The target is telomeric repeat-binding factor 2-interacting protein 1 from fireflies (Lampyridae), or one domain of it: MSGYRPPYTIKEEKLILKYIIKHQGYYQLRGRKFWVQMEESLPGERTWQSMKEHFRKQMIPNIANPLYNLSSKEISFIRDGYKVSANDGNDAKQTKYPARNLDEYMTSDESD

The starting design is a 71-residue minibinder: SQKLRAERAVKKIKRALIKAKNMGLSPRQIIQLHEDLIDRLNKENKFSEEIKALFGYQSIEVLHDILKAMQ

Structure prediction before any mutation:
Amino acid sequence: MSGYRPPYTIKEEKLILKYIIKHQGYYQLRGRKFWVQMEESLPGERTWQSMKEHFRKQMIPNIANPLYNLSSKEISFIRDGYKVSANDGNDAKQTKYPARNLDEYMTSDESD
Amino acid sequence: SQKLRAERAVKKIKRALIKAKNMGLSPRQIIQLHEDLIDRLNKENKFSEEIKALFGYQSIEVLHDILKAMQ
């Protein structure tokens, strides 16, 4: 009992995927915060560390598994989001966009 | 009426992200800009929980299409 960790089931994996899609976390999958929120929300005893590692090692490489029952669009969002959000562990300034404020990106003639 | 305002908010995001792409922002910068725009527009429009979900769903599709076109 103690020390045994059962393998992930397809049911558990689909709960993870459903949470990702519902909360549109496609670009947050390499971070910690999103997985911690998932742990707080999903039933069961899986830790956020366990789910993130299982996703990385087993789920993302096999995201097209027909048993996941994902549409082509959902597969694309998850796969592409995971790639683009690759952990850059780098200075967050490199991801900061040049702006005095957000209005500069929204005011291109303000047509209403 | 909140639904209509959410659709207008998605159009604002689309125009802003296209502007950012044309200004040469990287995919990561565009992702960060999108997050900030979502937060700003949710607060400005005071969207209900249901409308926030719809707004987020529609705007993430715009982001994905823009990032895909940049590949």

The binder has three helices. The first two, with the loop between them, gather around the target's Tyr97, Leu102, Tyr105 and Met106. The third lies against the target's Tyr26, Tyr27 and Phe77, a patch edged with polar side chains. The structures and binding effects described here all come from a prediction model, so they are plausible estimates rather than measurements. All substitutions are in the binder, and residues belong to the binder unless attributed to the target.

Does the R28Y+E35H+Y57T+H64Y variant show enhanced predicted affinity over the starting design? No, it is comparable, so the starting design stays. Tyr28 gives up a salt bridge to the target's Asp88. Tyr64 keeps a hydrogen bond to the target's Asp80 but loses the one to its Ser76. In return, Thr57 hydrogen-bonds to the target's Gln24 and Asp36 pairs with its Lys96, while position 35 stays peripheral. The gains and losses may simply cancel.

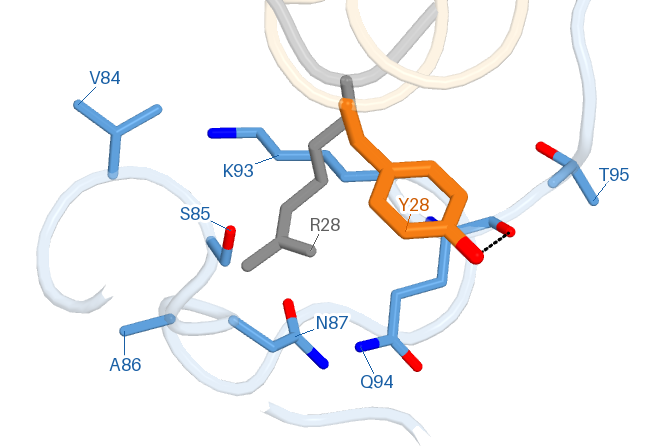
R28Y near the target's Asn87, Gln94 and Thr95, with the old side chain gray, the new one orange and target residues blue. Dashes in these pictures mark polar contacts in a single prediction; the discussion ignores those that don't recur across predictions.

In what direction, if any, would L25Q+R40K+L63E move binding? Downward, the model predicts. In the loop, Gln25 gains a hydrogen bond to the target's Tyr105 but leaves its Tyr97. Lys40 preserves the salt bridge to the target's Asp103. On helix 3, Glu63 puts a charge where leucine lay against the target's Tyr27, plausibly a poor trade, though the three effects cannot be separated.

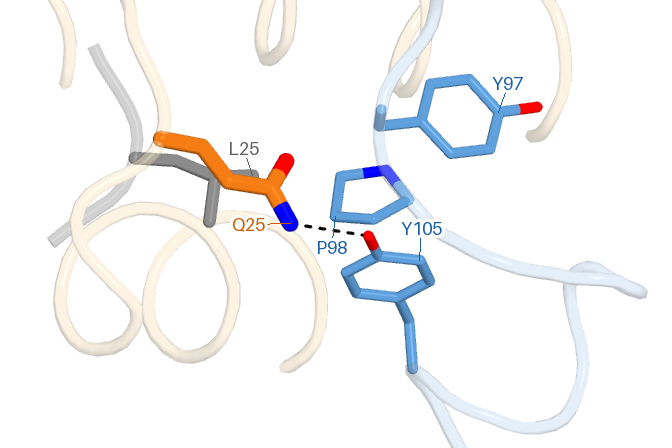
L25Q beside the target's Tyr97, Pro98 and Tyr105.

Does L25V+I31L+E35I+A53N outperform the starting design at binding? No, it is predicted to underperform. The model cannot place this variant reliably, so there are no new contacts to read. Positions 35 and 53 start out on the fringe, whereas Leu25 nestles among the target's Tyr97, Pro98 and Tyr105, and Ile31 meets its Tyr27. Reshaping those two side chains may spoil the fit, even though both stay hydrophobic.

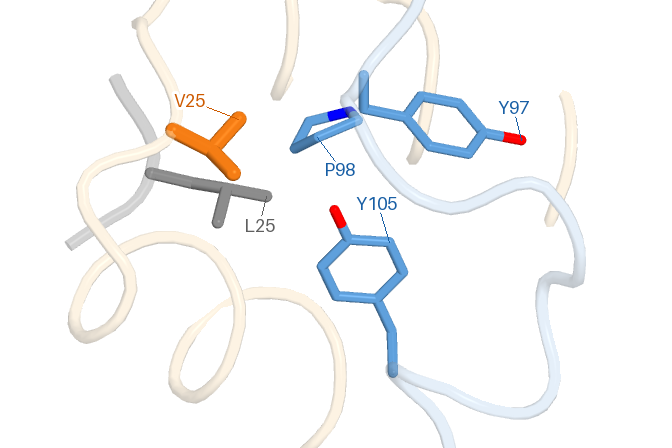
L25V with the target's Tyr97, Pro98 and Tyr105.

Does I31E+Q32P enhance affinity? No, predicted affinity is diminished, and again no dependable binding arrangement emerges. Glutamate replaces a hydrophobic partner of the target's Tyr27, and proline replaces a glutamine resting on its Tyr97. Proline also lacks the backbone hydrogen that a helix uses for bonding, so it may distort helix 2. Either change could be responsible.

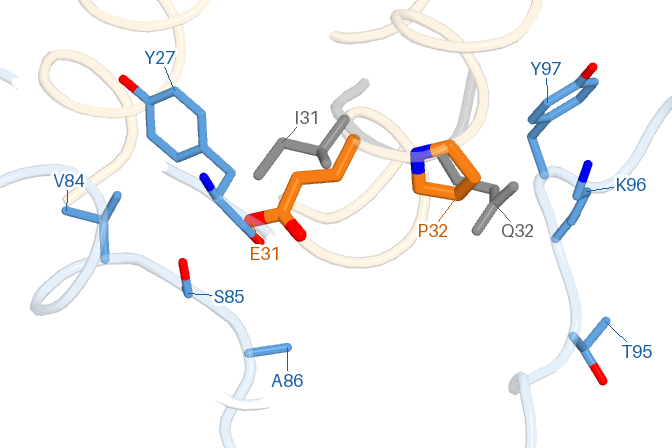
I31E+Q32P near the target's Tyr27, Val84 and Tyr97.

Which way, if at all, would A16V+K19M+I31T+E35A shift binding? Sharply downward in the prediction, with no trustworthy placement on the target. In the starting design, Ala16 and Lys19 on helix 1 both touch the target's Tyr105, and Lys19 hydrogen-bonds to the backbone of its Glu104. Valine adds bulk, methionine cannot make that bond, and Thr31 offers the target's Tyr27 less hydrophobic surface. The harm may be cumulative.

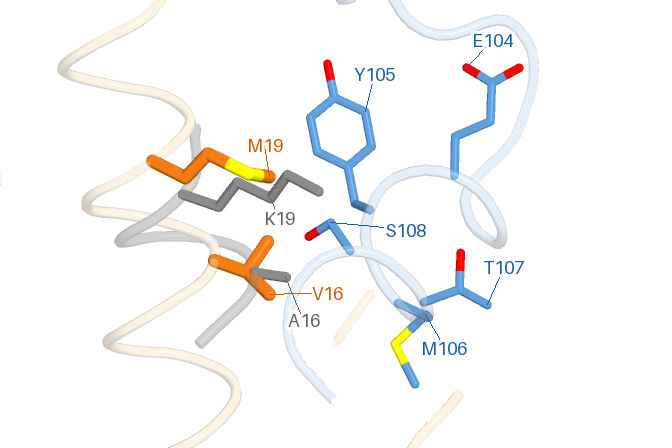
A16V+K19M beside the target's Glu104, Tyr105 and Met106.

Does R8V+R28K outperform the starting design? Yes, it is predicted to bind better and becomes the best design so far. Early in helix 2, Lys28 keeps the salt bridge to the target's Asp88, while adding contact with its Ser85 and a hydrogen bond to its Ala86 backbone. Ile60 also picks up the target's Phe77. Val8 makes no lasting contact, so lysine seems the likelier contributor, although it is not tested alone.

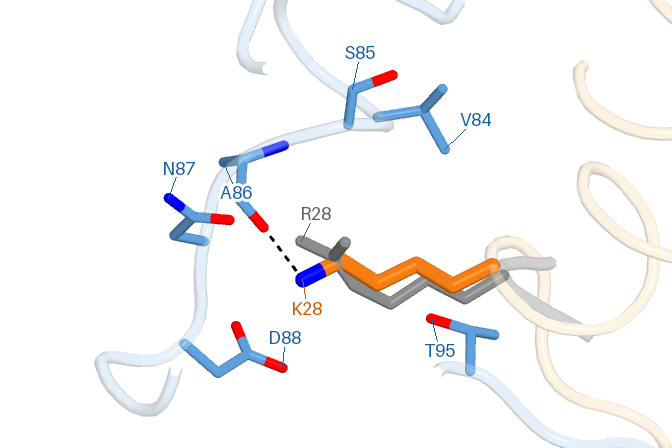
R28K among the target's Ser85, Ala86, Asp88 and Thr95.

Does A20R show enhanced affinity over the best design so far? No, its computed affinity is diminished. Arg20 on helix 1 still touches the target's Tyr105, but Met23 and Leu25 lose that ring, and Lys19 loses its hydrogen bond to the target's Glu104 backbone. Alanine's small size apparently lets its neighbors close in around the tyrosine.

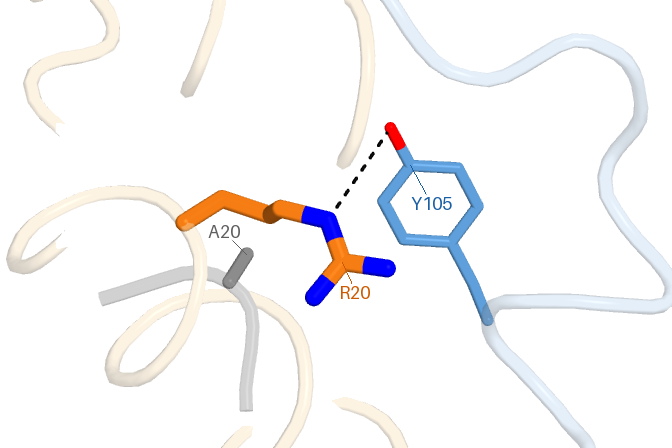
A20R next to the target's Tyr105.

In what direction, if any, would Q32K+Q71M move binding? Neither: predicted binding stays put, and the pair is not kept. Lys32 remains against the target's Tyr97 and also reaches its Thr95. At the binder's C-terminus, Met71 meets the target's Lys83, where glutamine had no steady partner. These extra contacts bring no clear net benefit.

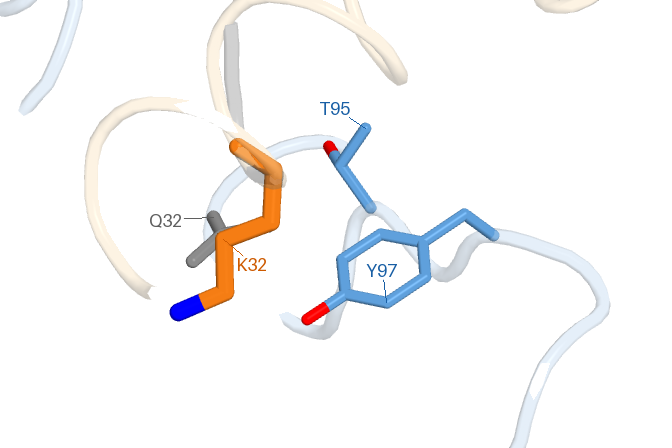
Q32K beside the target's Thr95 and Tyr97.

Does Y57N+L67V+Q71M outperform the best design so far? Yes, it does in the model, and all three substitutions carry forward. On helix 3, Asn57 hydrogen-bonds to the target's Gln24, which tyrosine only grazed. Val67 maintains contact with the target's Tyr27, and Met71 lies against its Lys83 and Val84. The new hydrogen bond is a tempting explanation, but Thr57 makes one too in the first step without a net gain, so the combination may matter.

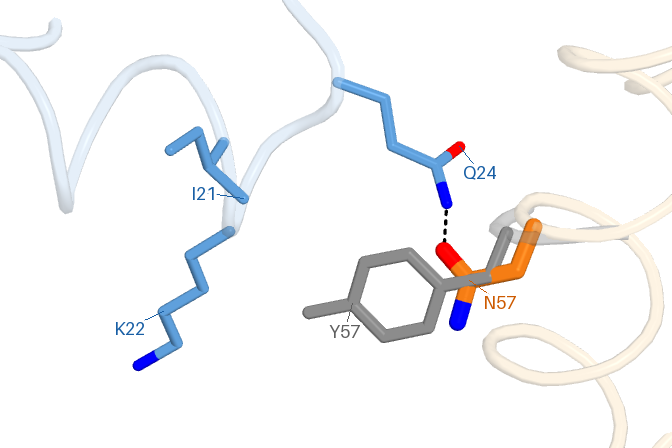
Y57N near the target's Ile21, Lys22 and Gln24.

Does L33D enhance affinity? No, predicted affinity is greatly diminished, and the model no longer settles on a bound position. Leu33 on helix 2 sits against both Tyr97 and Tyr105 of the target. Aspartate is shorter, charged and costly to remove from water, which probably makes it a poor occupant of this aromatic niche. Here the effect traces to a single substitution.

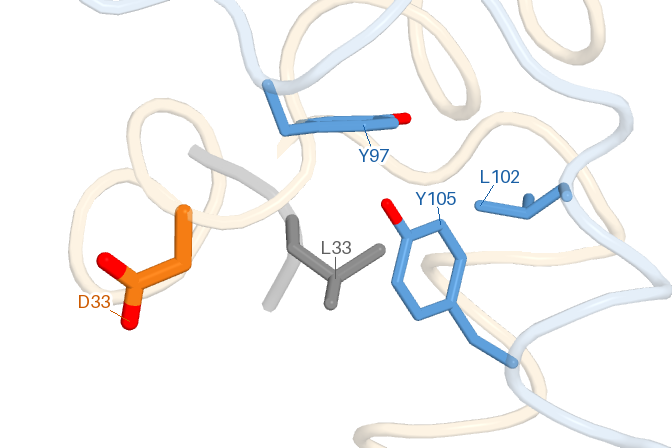
L33D laid onto the earlier design's pose, with the target's Tyr97, Leu102 and Tyr105.

Where would A20L+K28E+M71A take binding? Downward, by prediction. Leu20 touches the target's Tyr97 and Tyr105, but Lys19, Met23 and Leu25 lose the same contacts as with Arg20, again suggesting crowding. Glu28 cannot donate lysine's hydrogen bond to the target's Ala86 backbone and largely disengages. Ala71 gives up the target's Lys83 and Val84. All three could contribute.

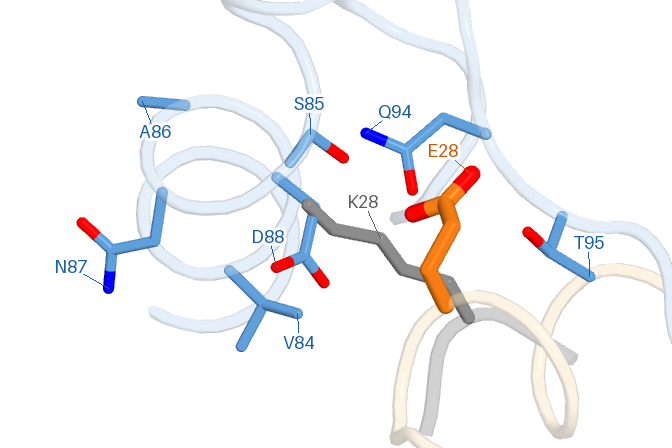
K28E near the target's Ala86, Asn87, Gln94 and Thr95.

Does Q29E outperform the best design so far at binding? No, the two are predicted to perform alike, so Gln29 stays. At this helix 2 position, glutamate still leans on the target's Tyr97 but loses the hydrogen bond to its Lys96 backbone. That bond appears to be dispensable.

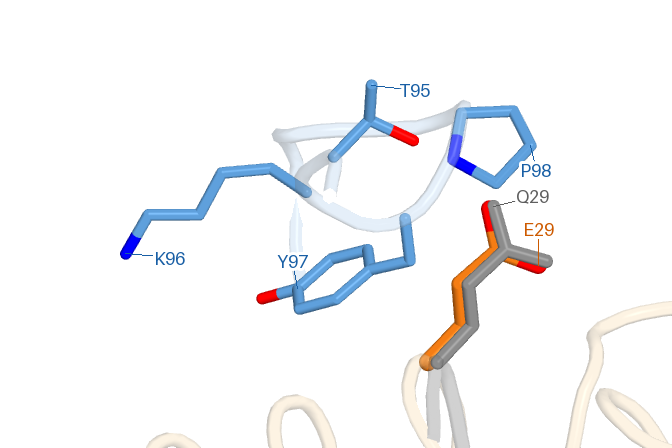
Q29E beside the target's Lys96, Tyr97 and Pro98.

Does Q29D show enhanced affinity? No, modelled affinity is comparable, and glutamine is retained. The shorter aspartate only brushes the target's Lys96 and Tyr97. Leu25 also lets go of the target's Pro98, and Lys28 loses its bond to the target's Ala86. The contacts do not explain why these losses cost so little.

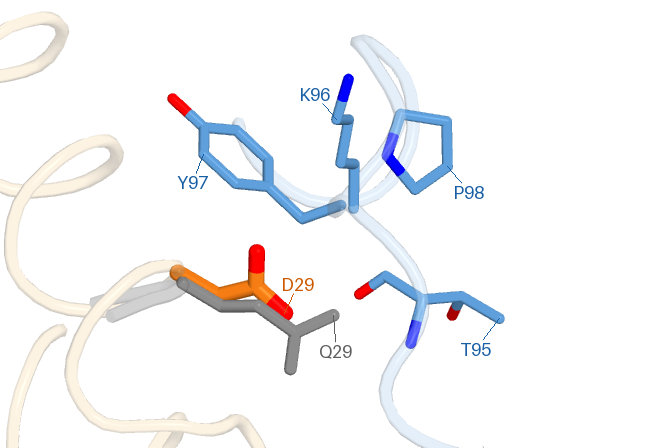
Q29D with the target's Lys96, Tyr97 and Pro98.

In what direction, if any, would G56N move binding? Upward in the prediction, giving a new best design so far. Asn56 on helix 3 has only marginal contact with the target's Gln24, as glycine did. The gains lie elsewhere: Ile60 now meets that glutamine, and Met71 reaches the target's Asp80. Replacing a flexible glycine may steady or reseat the helix, an indirect effect that the contacts alone cannot establish.

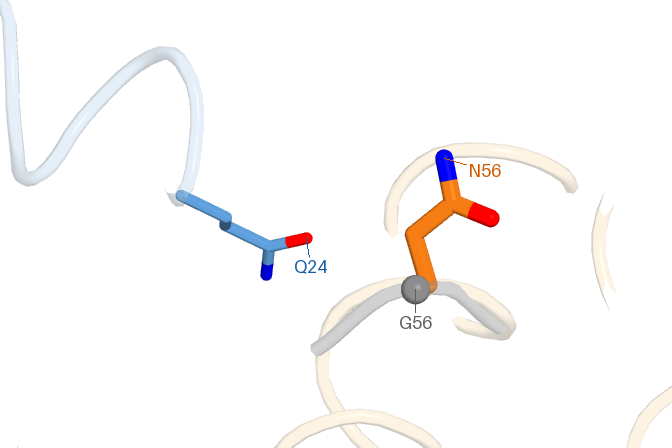
G56N next to the target's Gln24.

Does R15N+L25D+L41F+E61D outperform the best design so far? Yes, it is expected to bind better, and all four substitutions are kept. Asp25 trades leucine's hydrophobic contacts for a salt bridge to the target's Arg100. On helix 2, the larger Phe41 rests on the target's Met106, which leucine hardly reached. Asp61 keeps the salt bridge to the target's Lys73 but leaves its Phe77, and Asn15 has no stable partner.

There are other losses: Lys28, Gln29 and Leu33 give up interactions with the target's Thr95, Lys96 and Tyr97, respectively. The new charge pair and the phenylalanine contact plausibly outweigh these, but neither is tested alone.

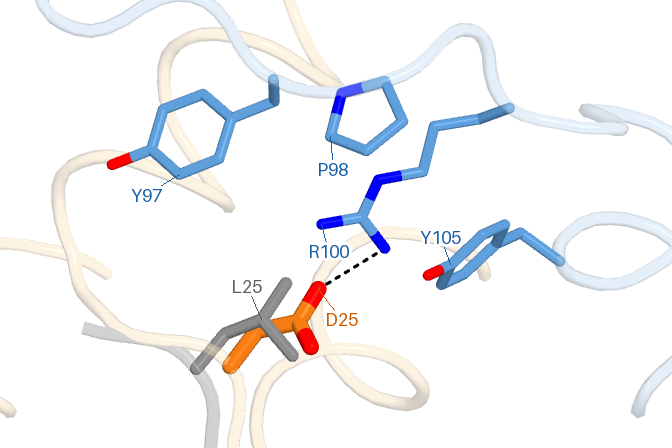
L25D among the target's Tyr97, Pro98, Arg100 and Tyr105.

Does R40K+D61E+V67L enhance affinity? No, computed affinity is diminished. Glu61 regains the target's Phe77, and Leu67 touches its Tyr27 as well as its Val84. Lys40, however, loses arginine's salt bridge to the target's Asp103 and most of the contact with its Leu102. That makes R40K the main suspect, although the earlier Lys40 variant falls behind with the bridge intact, and both carry other substitutions.

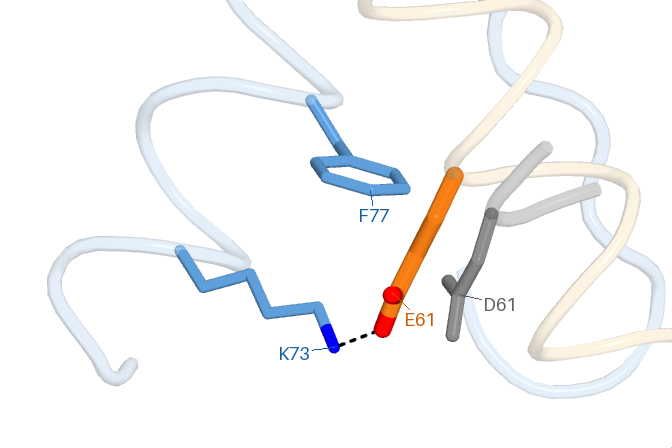
D61E beside the target's Lys73 and Phe77.

Which way, if at all, would D36E shift binding? It stays put in the model, so Asp36 remains. Both acids lie against the target's Leu102 from the middle of helix 2, and the extra length seems to matter little. Lys28 gains a hydrogen bond to the target's Ser85 backbone, without evident benefit.

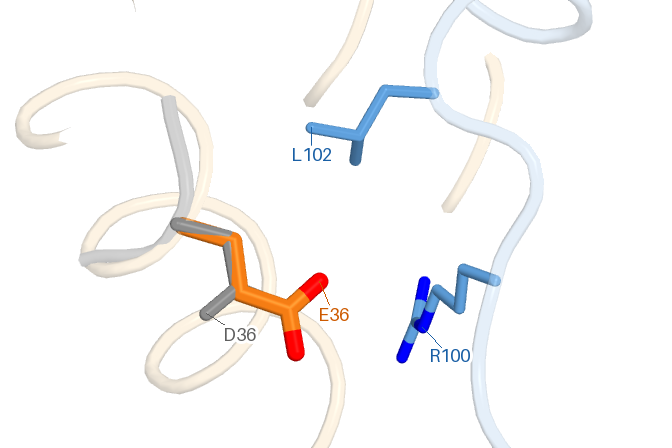
D36E near the target's Arg100 and Leu102.

Does Q32K+I38A+D61E outperform the best design so far? No, their predicted binding is alike, and the variant is set aside. Lys32 touches the target's Tyr97 just as glutamine does, and position 38 stays off the interface. Glu61 keeps the salt bridge to the target's Lys73 and adds contact with its Phe77. Either acid therefore seems acceptable at 61, which points to position 40 or 67 for the drop with R40K+D61E+V67L.

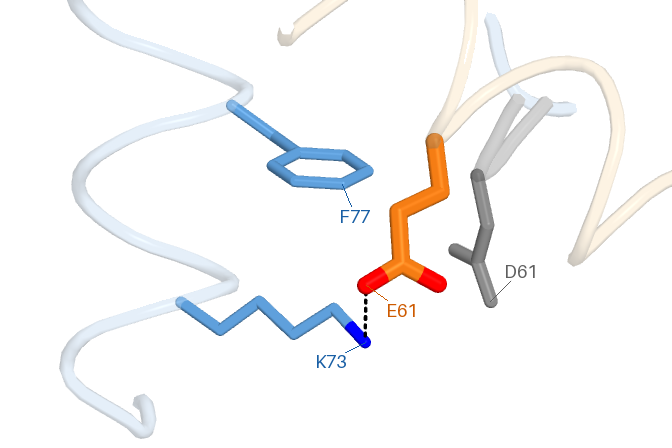
D61E with the target's Lys73 and Phe77.

The best design overall carries R8V+R15N+L25D+R28K+L41F+G56N+Y57N+E61D+L67V+Q71M. It is predicted to bind far better than the start, with a confidently modelled interface. Its sequence is: SQKLRAEVAVKKIKNALIKAKNMGDSPKQIIQLHEDLIDRFNKENKFSEEIKALFNNQSIDVLHDIVKAMM

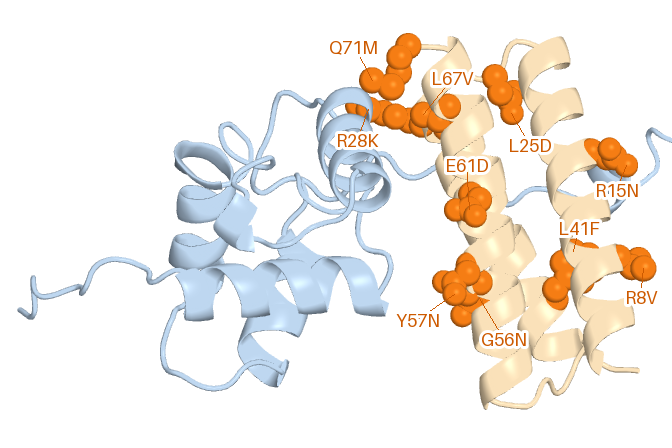
The final complex, with the target pale blue, the binder pale orange and side chains that differ from the start as orange spheres.

The predictions favor a binder that covers two hydrophobic patches. At the first, small Ala16 and Ala20 join Lys19 and Leu33 around the target's Tyr105, while Leu37 and Phe41 cover the surface formed by its Leu102 and Met106. At the second, Ile31, Ile60 and Leu63 surround the target's Tyr27, and Val67 and Met71 extend the nonpolar contact to its Val84.

Around these patches, the favored design supplies matching polar partners. Acids at 25 and 61 face the target's Arg100 and Lys73, while Arg40 and Lys68 face its Asp103 and Asp80. Lys28 hydrogen-bonds to the target's Ala86 backbone, and His64 to its Ser76 and Asp80. Asn57 and the backbone of Asn56 engage the target's Gln24, and asparagine in place of glycine at 56 is the only predicted gain traced to a single substitution. Positions 29, 32 and 36 tolerate the polar swaps tried.

The predictions argue most directly against an acid at 33 and bulk at 20. With less certainty, because these substitutions come in groups, they also discourage replacing Ile31 or Arg40, changing Ala16 and Lys19, putting proline at 32, or placing an acid at 28 or 63.